The target was a bacterial DUF4296 domain-containing protein.

Target sequence: MFQEFFLKKMLQSKGVSADQIDFFLDLIKKNPDLFQKIASEIEQKMKSEGKSEMQAAQEVMGKYKDDLAKIASK

Starting nanobody, numbered sequentially along the chain: EVQLVESGGGVVQPGRSLRLSCAASGFTFDLYFMHWVRQAPGKGLEWIGNIAIFGIATYNPSLKSLVTISRDDSTNTLYLQMNSLRAEDTAIYYCARSRTRYGDFDYWGKGTLVTVSS

In silico complex, binder last:
Amino acid sequence: MFQEFFLKKMLQSKGVSADQIDFFLDLIKKNPDLFQKIASEIEQKMKSEGKSEMQAAQEVMGKYKDDLAKIASK
Amino acid sequence: EVQLVESGGGVVQPGRSLRLSCAASGFTFDLYFMHWVRQAPGKGLEWIGNIAIFGIATYNPSLKSLVTISRDDSTNTLYLQMNSLRAEDTAIYYCARSRTRYGDFDYWGKGTLVTVSS
């Protein structure tokens, strides 16, 4: 997954643990279309609003947190 | 330097709801799994659930319909919402920190006692 690689690198650069990164990789495998949408929205926020990767990720992940939690519970 | 302080416990009637808080300090709160664990009198530890970065929570399947875990990274606070409390929910409730999803809790709070009694 191309989007998976970029999300992994972003999280690594901010000091997110390997176990949390693995958690997100498992979520990507379960719903790749949602994660492609998330990655796209993160990129758009960075470009249009001038936000850092982590700020944009927090906002977009927060928007979809209930959807992500449903995936994680399976 | 790392501190986890639970609050919000007390005596509550069956069927009521209760929200517990865990105030965190001394570390970068939003980079860790945060967990709730409870211990009923005379019983072992029971994992309630955790919450990952970005607020993504996972629960013990036996408790999933009864509890909600949330975090507020702007105030470094972890929350546990409990609904429809029963006598069996009487326990000391702990918050804990880990770098791993499945345990290896490196810091624990002192706990807050919840007693569910009519």

All structures and outcomes here were computed, so statements about binding describe the quality of a predicted interface that no experiment has tested.

## Round 1: positions 56 and 100

Swapping I56->V in the binder's CDR2 and T100->R in its CDR3 improved predicted binding. The smaller valine kept isoleucine's contacts with target F23, F24, L68 and A69, a hydrophobic patch on the helices, and added K65. Threonine had simply rested against target D19, whereas arginine also formed a salt bridge with it. Elsewhere, binder A52 picked up target F24, and binder I53 reached target V16. Either a closer fit or the charge pairing could have helped, and both swaps went into the new parent.

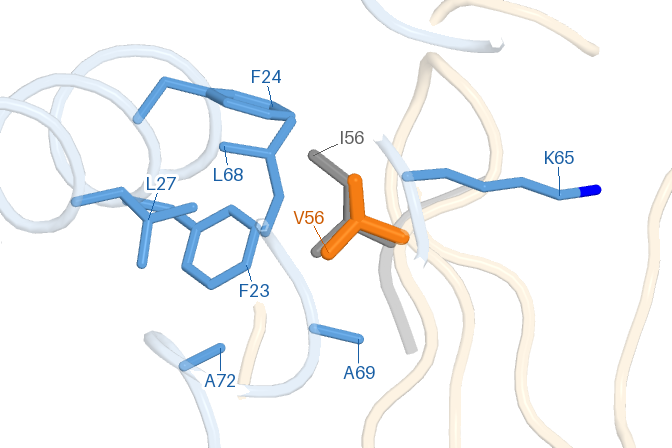
I56->V beside target F23, F24, K65, L68 and A69, with the old side chain gray, the new one orange and the target's residues blue. In every panel, a dashed line is a polar contact in that particular model; the text counts only contacts that most of the models share.

## Round 2: positions 52 and 100

With A52->Y in CDR2 and R100->N, the modelled interface deteriorated sharply, and the parent was kept. Alanine had sat against target F23 and F24, and arginine had paired with target D19. The variant could not be placed reliably, so its contacts were unknown. A tyrosine ring may have been too large for the space a methyl group had filled, and neutral asparagine could not supply a salt bridge.

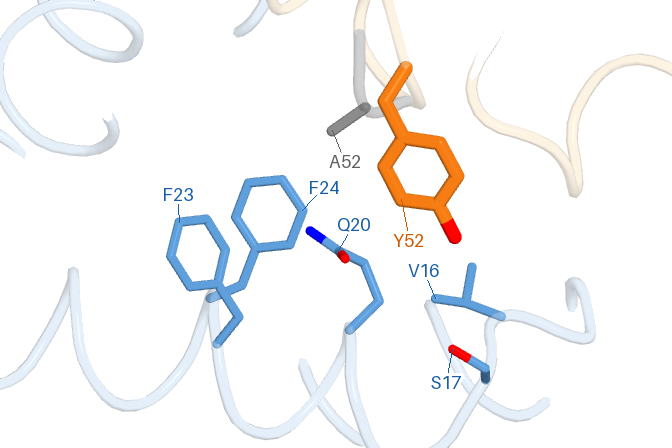
A52->Y near target Q20, F23 and F24.

## Round 3: positions 33, 54 and 99

Together, F33->R in CDR1, F54->Y in CDR2 and R99->G in CDR3 were predicted to weaken binding greatly. In the parent, F33 lay against target D19 and Q20, F54 among target L11, F24, M54, A57, Q58 and M61, and R99 made a backbone hydrogen bond to target S17. No dependable complex emerged, and the swaps were dropped. Losing a flat packing surface at 33 or loosening CDR3 with glycine were plausible causes, though neither could be separated from the tyrosine.

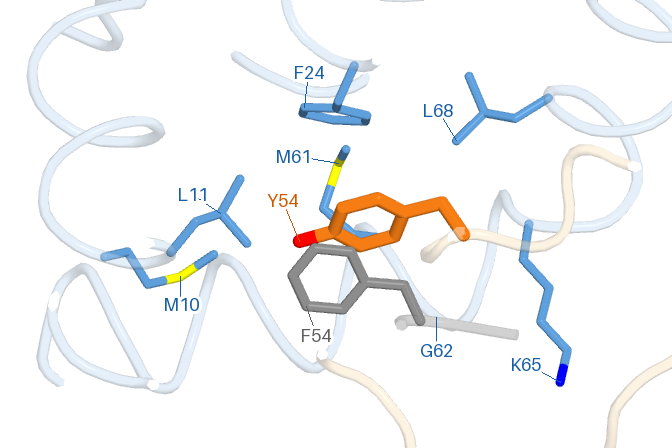
F54->Y among target L11, F24, M61 and L68.

## Round 4: positions 52 and 101

Predicted binding fell steeply with A52->N and the CDR3 swap R101->V, so the parent stood. Both original residues had touched target F23, with A52 also meeting target F24. The variant had no trustworthy pose, but asparagine would have brought a larger, polar group to an aromatic surface, and valine may have lacked the reach of arginine's long side chain.

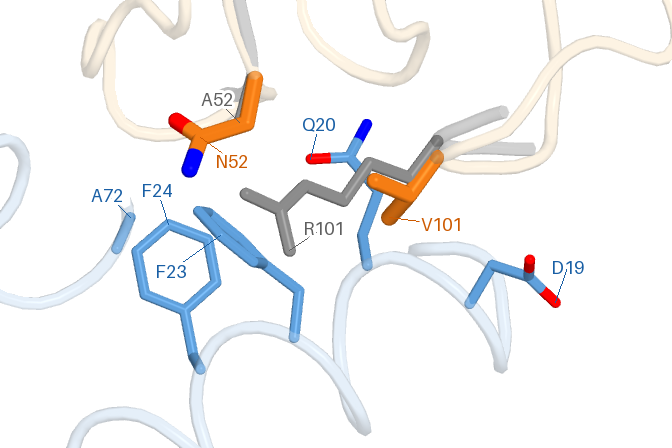
A52->N and R101->V overlaid on the parent's pose, near target F23, F24 and A72.

## Round 5: positions 53 and 99

The pairing of I53->Q in CDR2 with R99->Y greatly reduced predicted binding and was discarded. Binder I53 had nestled against target L11, V16, Q20 and F24 and made a backbone hydrogen bond to Q20, while binder R99 bonded to target S17. The new arrangement was too uncertain to interpret. Glutamine's amide probably suited that largely greasy site poorly, although the ring at 99 could also have interfered.

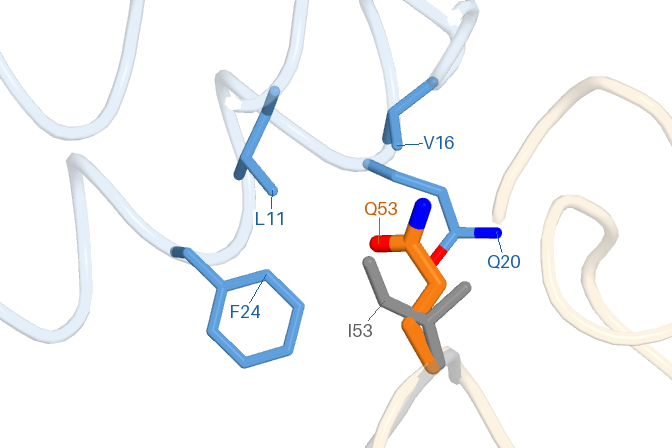
I53->Q superimposed on the parent's pose, with target L11, V16, Q20 and F24.

## Round 6: positions 33 and 54

The modelled interface became much worse after F33->H and F54->I, and neither swap was retained. One phenylalanine had covered target D19 and Q20, and the other had occupied the site around target L11, F24 and M61. No reliable pose showed what replaced those contacts. Histidine is smaller and more polar, and isoleucine is branched and shorter, so either may have failed to reproduce a phenyl ring's packing.

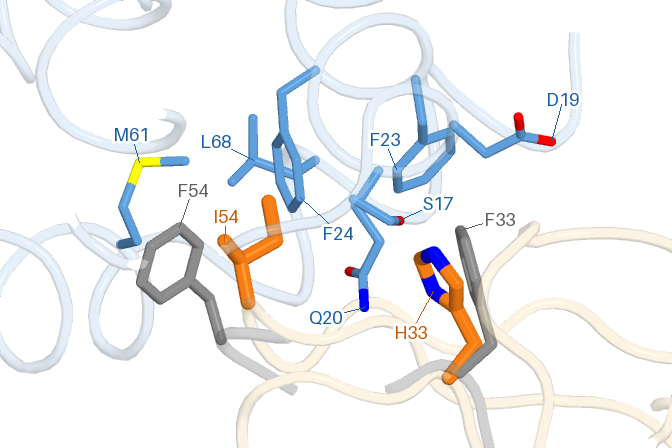
F54->I and F33->H laid onto the parent's pose, beside target D19, Q20, F24 and M61.

## Round 7: positions 57 and 99

The binder swaps A57->T, in CDR2, and R99->K were predicted to strengthen binding. Locally, little changed: threonine only grazed target A69, as alanine had, and lysine kept the backbone hydrogen bond to target S17. The gains appeared at target K14, which formed a salt bridge with binder D30 and packed against binder L31 and I53, while I53 let go of target V16. A small shift of the loops may have brought K14 within reach, though the contacts did not show which swap was responsible. This variant became the parent.

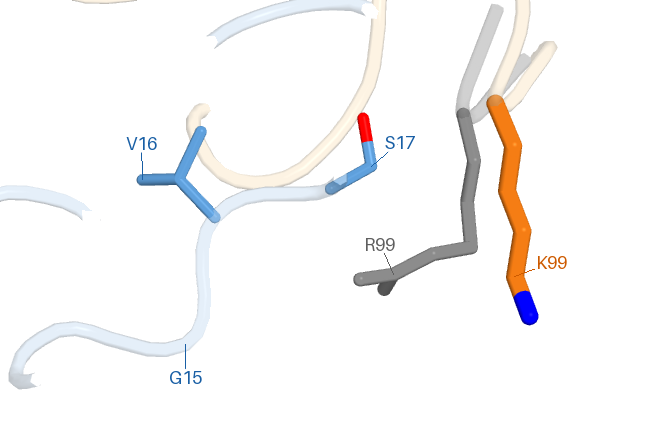
R99->K alongside target G15, V16 and S17.

## Round 8: positions 57 and 101

After T57->E and R101->K, predicted binding was sharply reduced. Both swaps looked attractive up close. Glutamate traded a glancing touch on target A69 for a salt bridge with target K65, and lysine stayed on target F23 while adding a hydrogen bond to the backbone of target A72. However, binder D30, L31 and I53 all lost target K14. The new polar contacts apparently could not make up for that loss, and the parent remained.

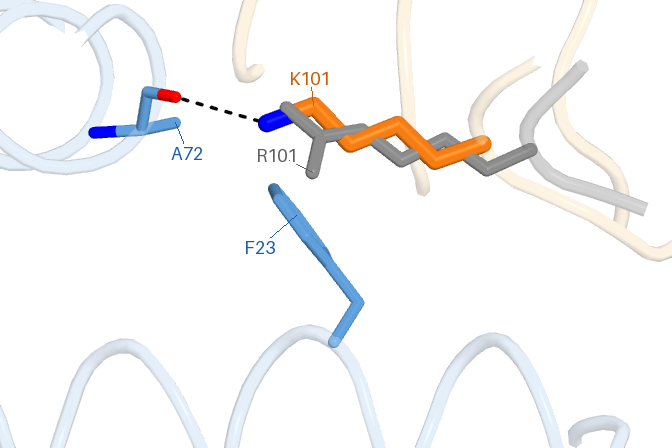
R101->K next to target F23 and A72.

## Round 9: positions 30, 54 and 58

Combining D30->E in CDR1 with F54->Y and T58->S in CDR2 made the modelled interface deteriorate badly, and the set was left behind. Binder D30 had paired with target K14, binder F54 had contacted target L11, F24, Q58 and M61, and binder T58 had no lasting partner. Glutamate's extra methylene might have spoiled the salt bridge geometry, but without a credible pose the cause stayed open.

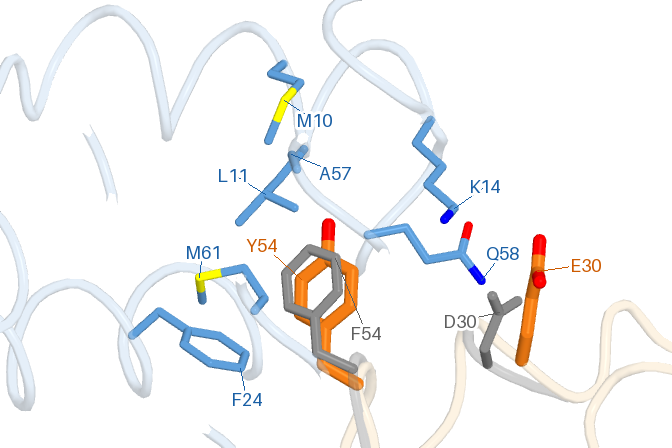
F54->Y and D30->E with target L11, K14, F24, Q58 and M61.

## Round 10: positions 30, 54 and 104

D30->E and F54->Y, this time with D104->G in CDR3, were predicted to weaken binding substantially. Here the contacts could be read. Tyrosine kept phenylalanine's partners and added target A57, while position 104 made no steady contact in either form. Binder E30 failed to hold target K14 despite keeping the negative charge, and binder I53 exchanged K14 for target V16. That suggested the trouble lay around K14, and the parent was unchanged.

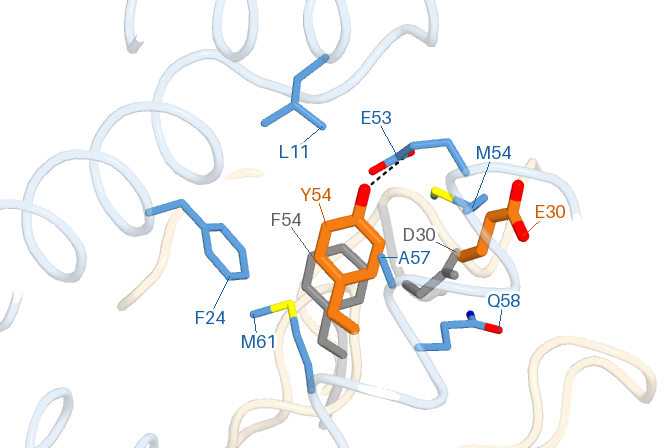
F54->Y and D30->E with target L11, F24, A57, Q58 and M61.

## Round 11: positions 31, 53 and 56

A large drop in predicted binding followed L31->D in CDR1, I53->A and V56->I, so none was adopted. In the parent, L31 had lain along target K14, G15 and V16, I53 against target K14, Q20 and F24, and V56 on the patch around target F23 and L68. The variant's placement was unresolved. Aspartate and alanine both removed hydrophobic surface from residues that held K14, a likely cost, and the added bulk at 56 may have contributed.

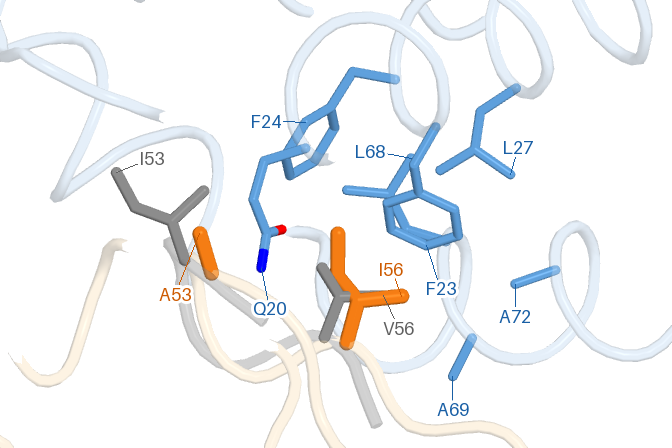
V56->I and I53->A near target Q20, F23, F24, L68 and A69.

## Round 12: positions 28, 54 and 104

The modelled interface improved with T28->E in CDR1, F54->Y and D104->G, and all three passed into the parent. Tyrosine touched target L11, F24, Q58 and M61 just as phenylalanine had, and neither 28 nor 104 held the target before or after. The swapped residues' own contacts therefore did not explain the gain, although binder I53 regained target V16 and binder K99 added packing against target S17.

The comparison with round 10 was more telling. Both variants carried Y54 and G104, but this one kept D30 and its salt bridge to target K14 and also gained E28. That pointed to aspartate as the better length at 30, without excluding a benefit from E28.

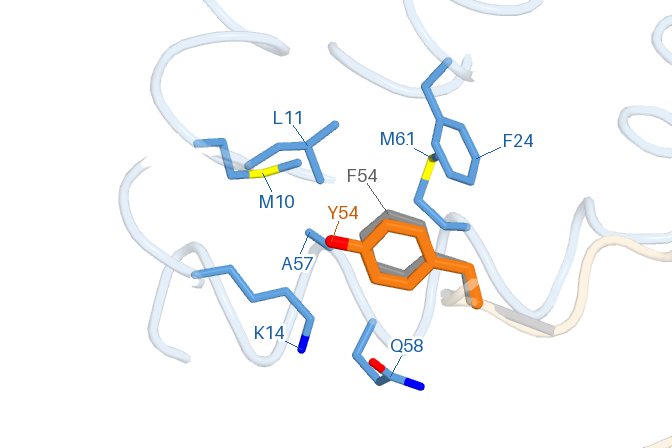
F54->Y amid target L11, K14, F24, Q58 and M61.

## Round 13: positions 54 and 56

Restoring the starting residues through Y54->F and V56->I greatly reduced predicted binding. Phenylalanine kept tyrosine's contacts and added target M54 and A57, while isoleucine stayed on valine's hydrophobic patch but lost target K65. Binder D30, L31 and I53 again all parted from target K14. Small changes in CDR2 seemed able to reseat the binder at the expense of CDR1, and the parent kept Y54 and V56.

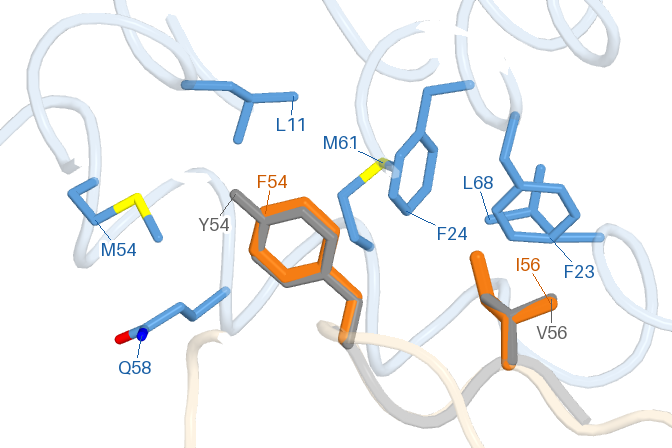
Y54->F and V56->I against target L11, F23, F24, M54, M61 and L68.

## Round 14: positions 53 and 100

I53->Q with R100->N was predicted to weaken binding severely, and the pair was set aside. Binder I53 had contacted target K14, V16, Q20 and F24. Binder R100 still leaned on target D19 in this parent, though without the earlier salt bridge. As in the other rounds containing either swap, no convincing pose was found. Lost hydrophobic packing at 53 and shorter reach at 100 were both reasonable explanations, but neither swap had been tried alone.

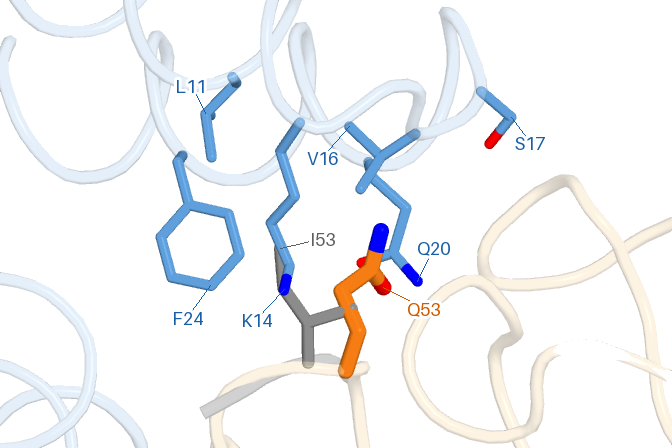
I53->Q placed on the parent's pose, among target K14, V16, Q20 and F24.

## Round 15: positions 56 and 99

Predicted binding was far poorer with V56->Y and K99->R, leaving the parent in place. Valine had fitted among target F23, F24, K65, L68 and A69, and lysine had engaged target S17; the variant's contacts could not be assigned. Since arginine at 99 had made the same backbone hydrogen bond in earlier parents, crowding by the large ring at 56 seemed the likelier cause.

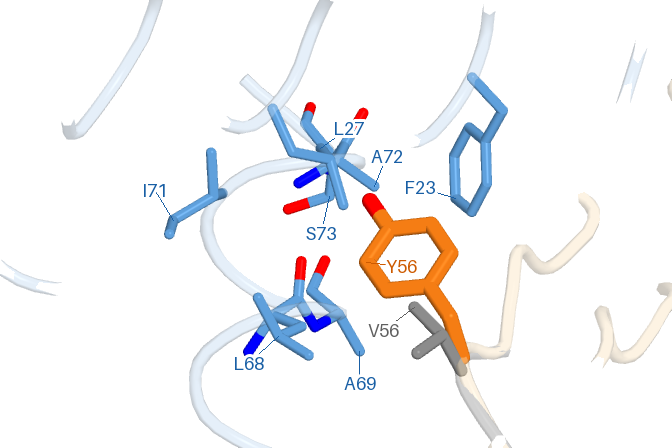
V56->Y overlaid on the parent's pose, by target F23, L27, L68, A69 and A72.

## Round 16: positions 30 and 53

With D30->P and I53->L, the modelled interface deteriorated markedly, and neither swap was kept. Proline had no charge to offer target K14 and made no steady contact. Leucine preserved the packing against target V16, Q20 and F24 and the backbone hydrogen bond to Q20, but missed K14. Binder L31 also lost K14, and binder Y54 lost target L11, suggesting that this edge of the interface had loosened.

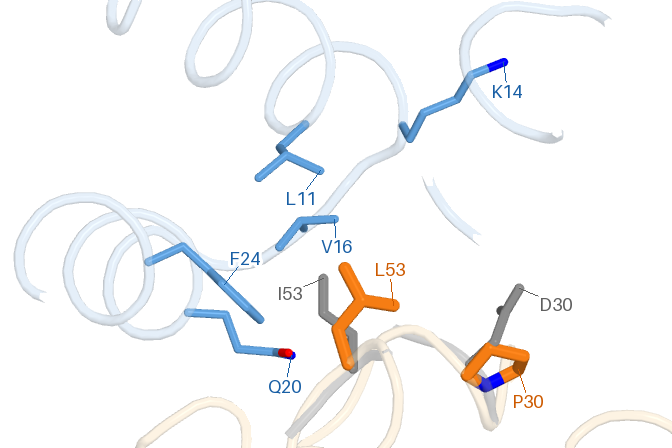
I53->L and D30->P with target L11, K14, V16, Q20 and F24.

## The final design

The best design was the parent from round 12, with predicted binding far better than at the start. It carried T28->E, F54->Y, I56->V, A57->T, R99->K, T100->R and D104->G, and its interface was modelled with confidence.

Final sequence: EVQLVESGGGVVQPGRSLRLSCAASGFEFDLYFMHWVRQAPGKGLEWIGNIAIYGVTTYNPSLKSLVTISRDDSTNTLYLQMNSLRAEDTAIYYCARSKRRYGGFDYWGKGTLVTVSS

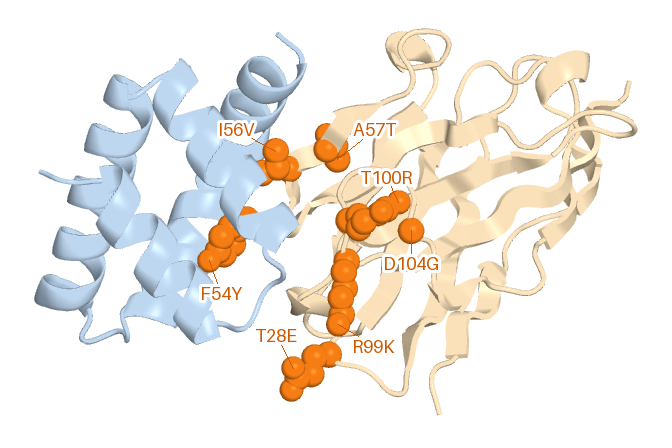
The whole final complex, with the target pale blue, the binder pale orange and the side chains that differ from the start as orange spheres.

## What this target wants from a binder

The predictions favored a closely fitted, mostly hydrophobic CDR2 over target F23 and F24: a small alanine at 52, isoleucine at 53, an aromatic ring at 54 reaching target L11 and M61, and a compact valine at 56 facing target L68 and A69. Tyrosine served at 54 in the best design, though how it fared depended on the accompanying swaps.

They also favored holding target K14, with binder D30 supplying the opposite charge and binder L31 and I53 the nonpolar packing. Every interpretable variant that gave up that salt bridge had much weaker predicted binding, even when it gained contacts elsewhere. Target Q20 took backbone hydrogen bonds from binder L31 and I53 and lay against the ring of binder F33. In CDR3, the preferred designs had long, basic side chains, with K99 at target S17, R100 at target D19 and R101 along target F23.

The predictions disfavored combinations that put bulk at 52 or 56, shortened or polar residues at 31 or 53, polar residues at 33, or a replacement for aspartate at 30. Because swaps always came in groups, these preferences remained inferences, best supported where several rounds pointed the same way.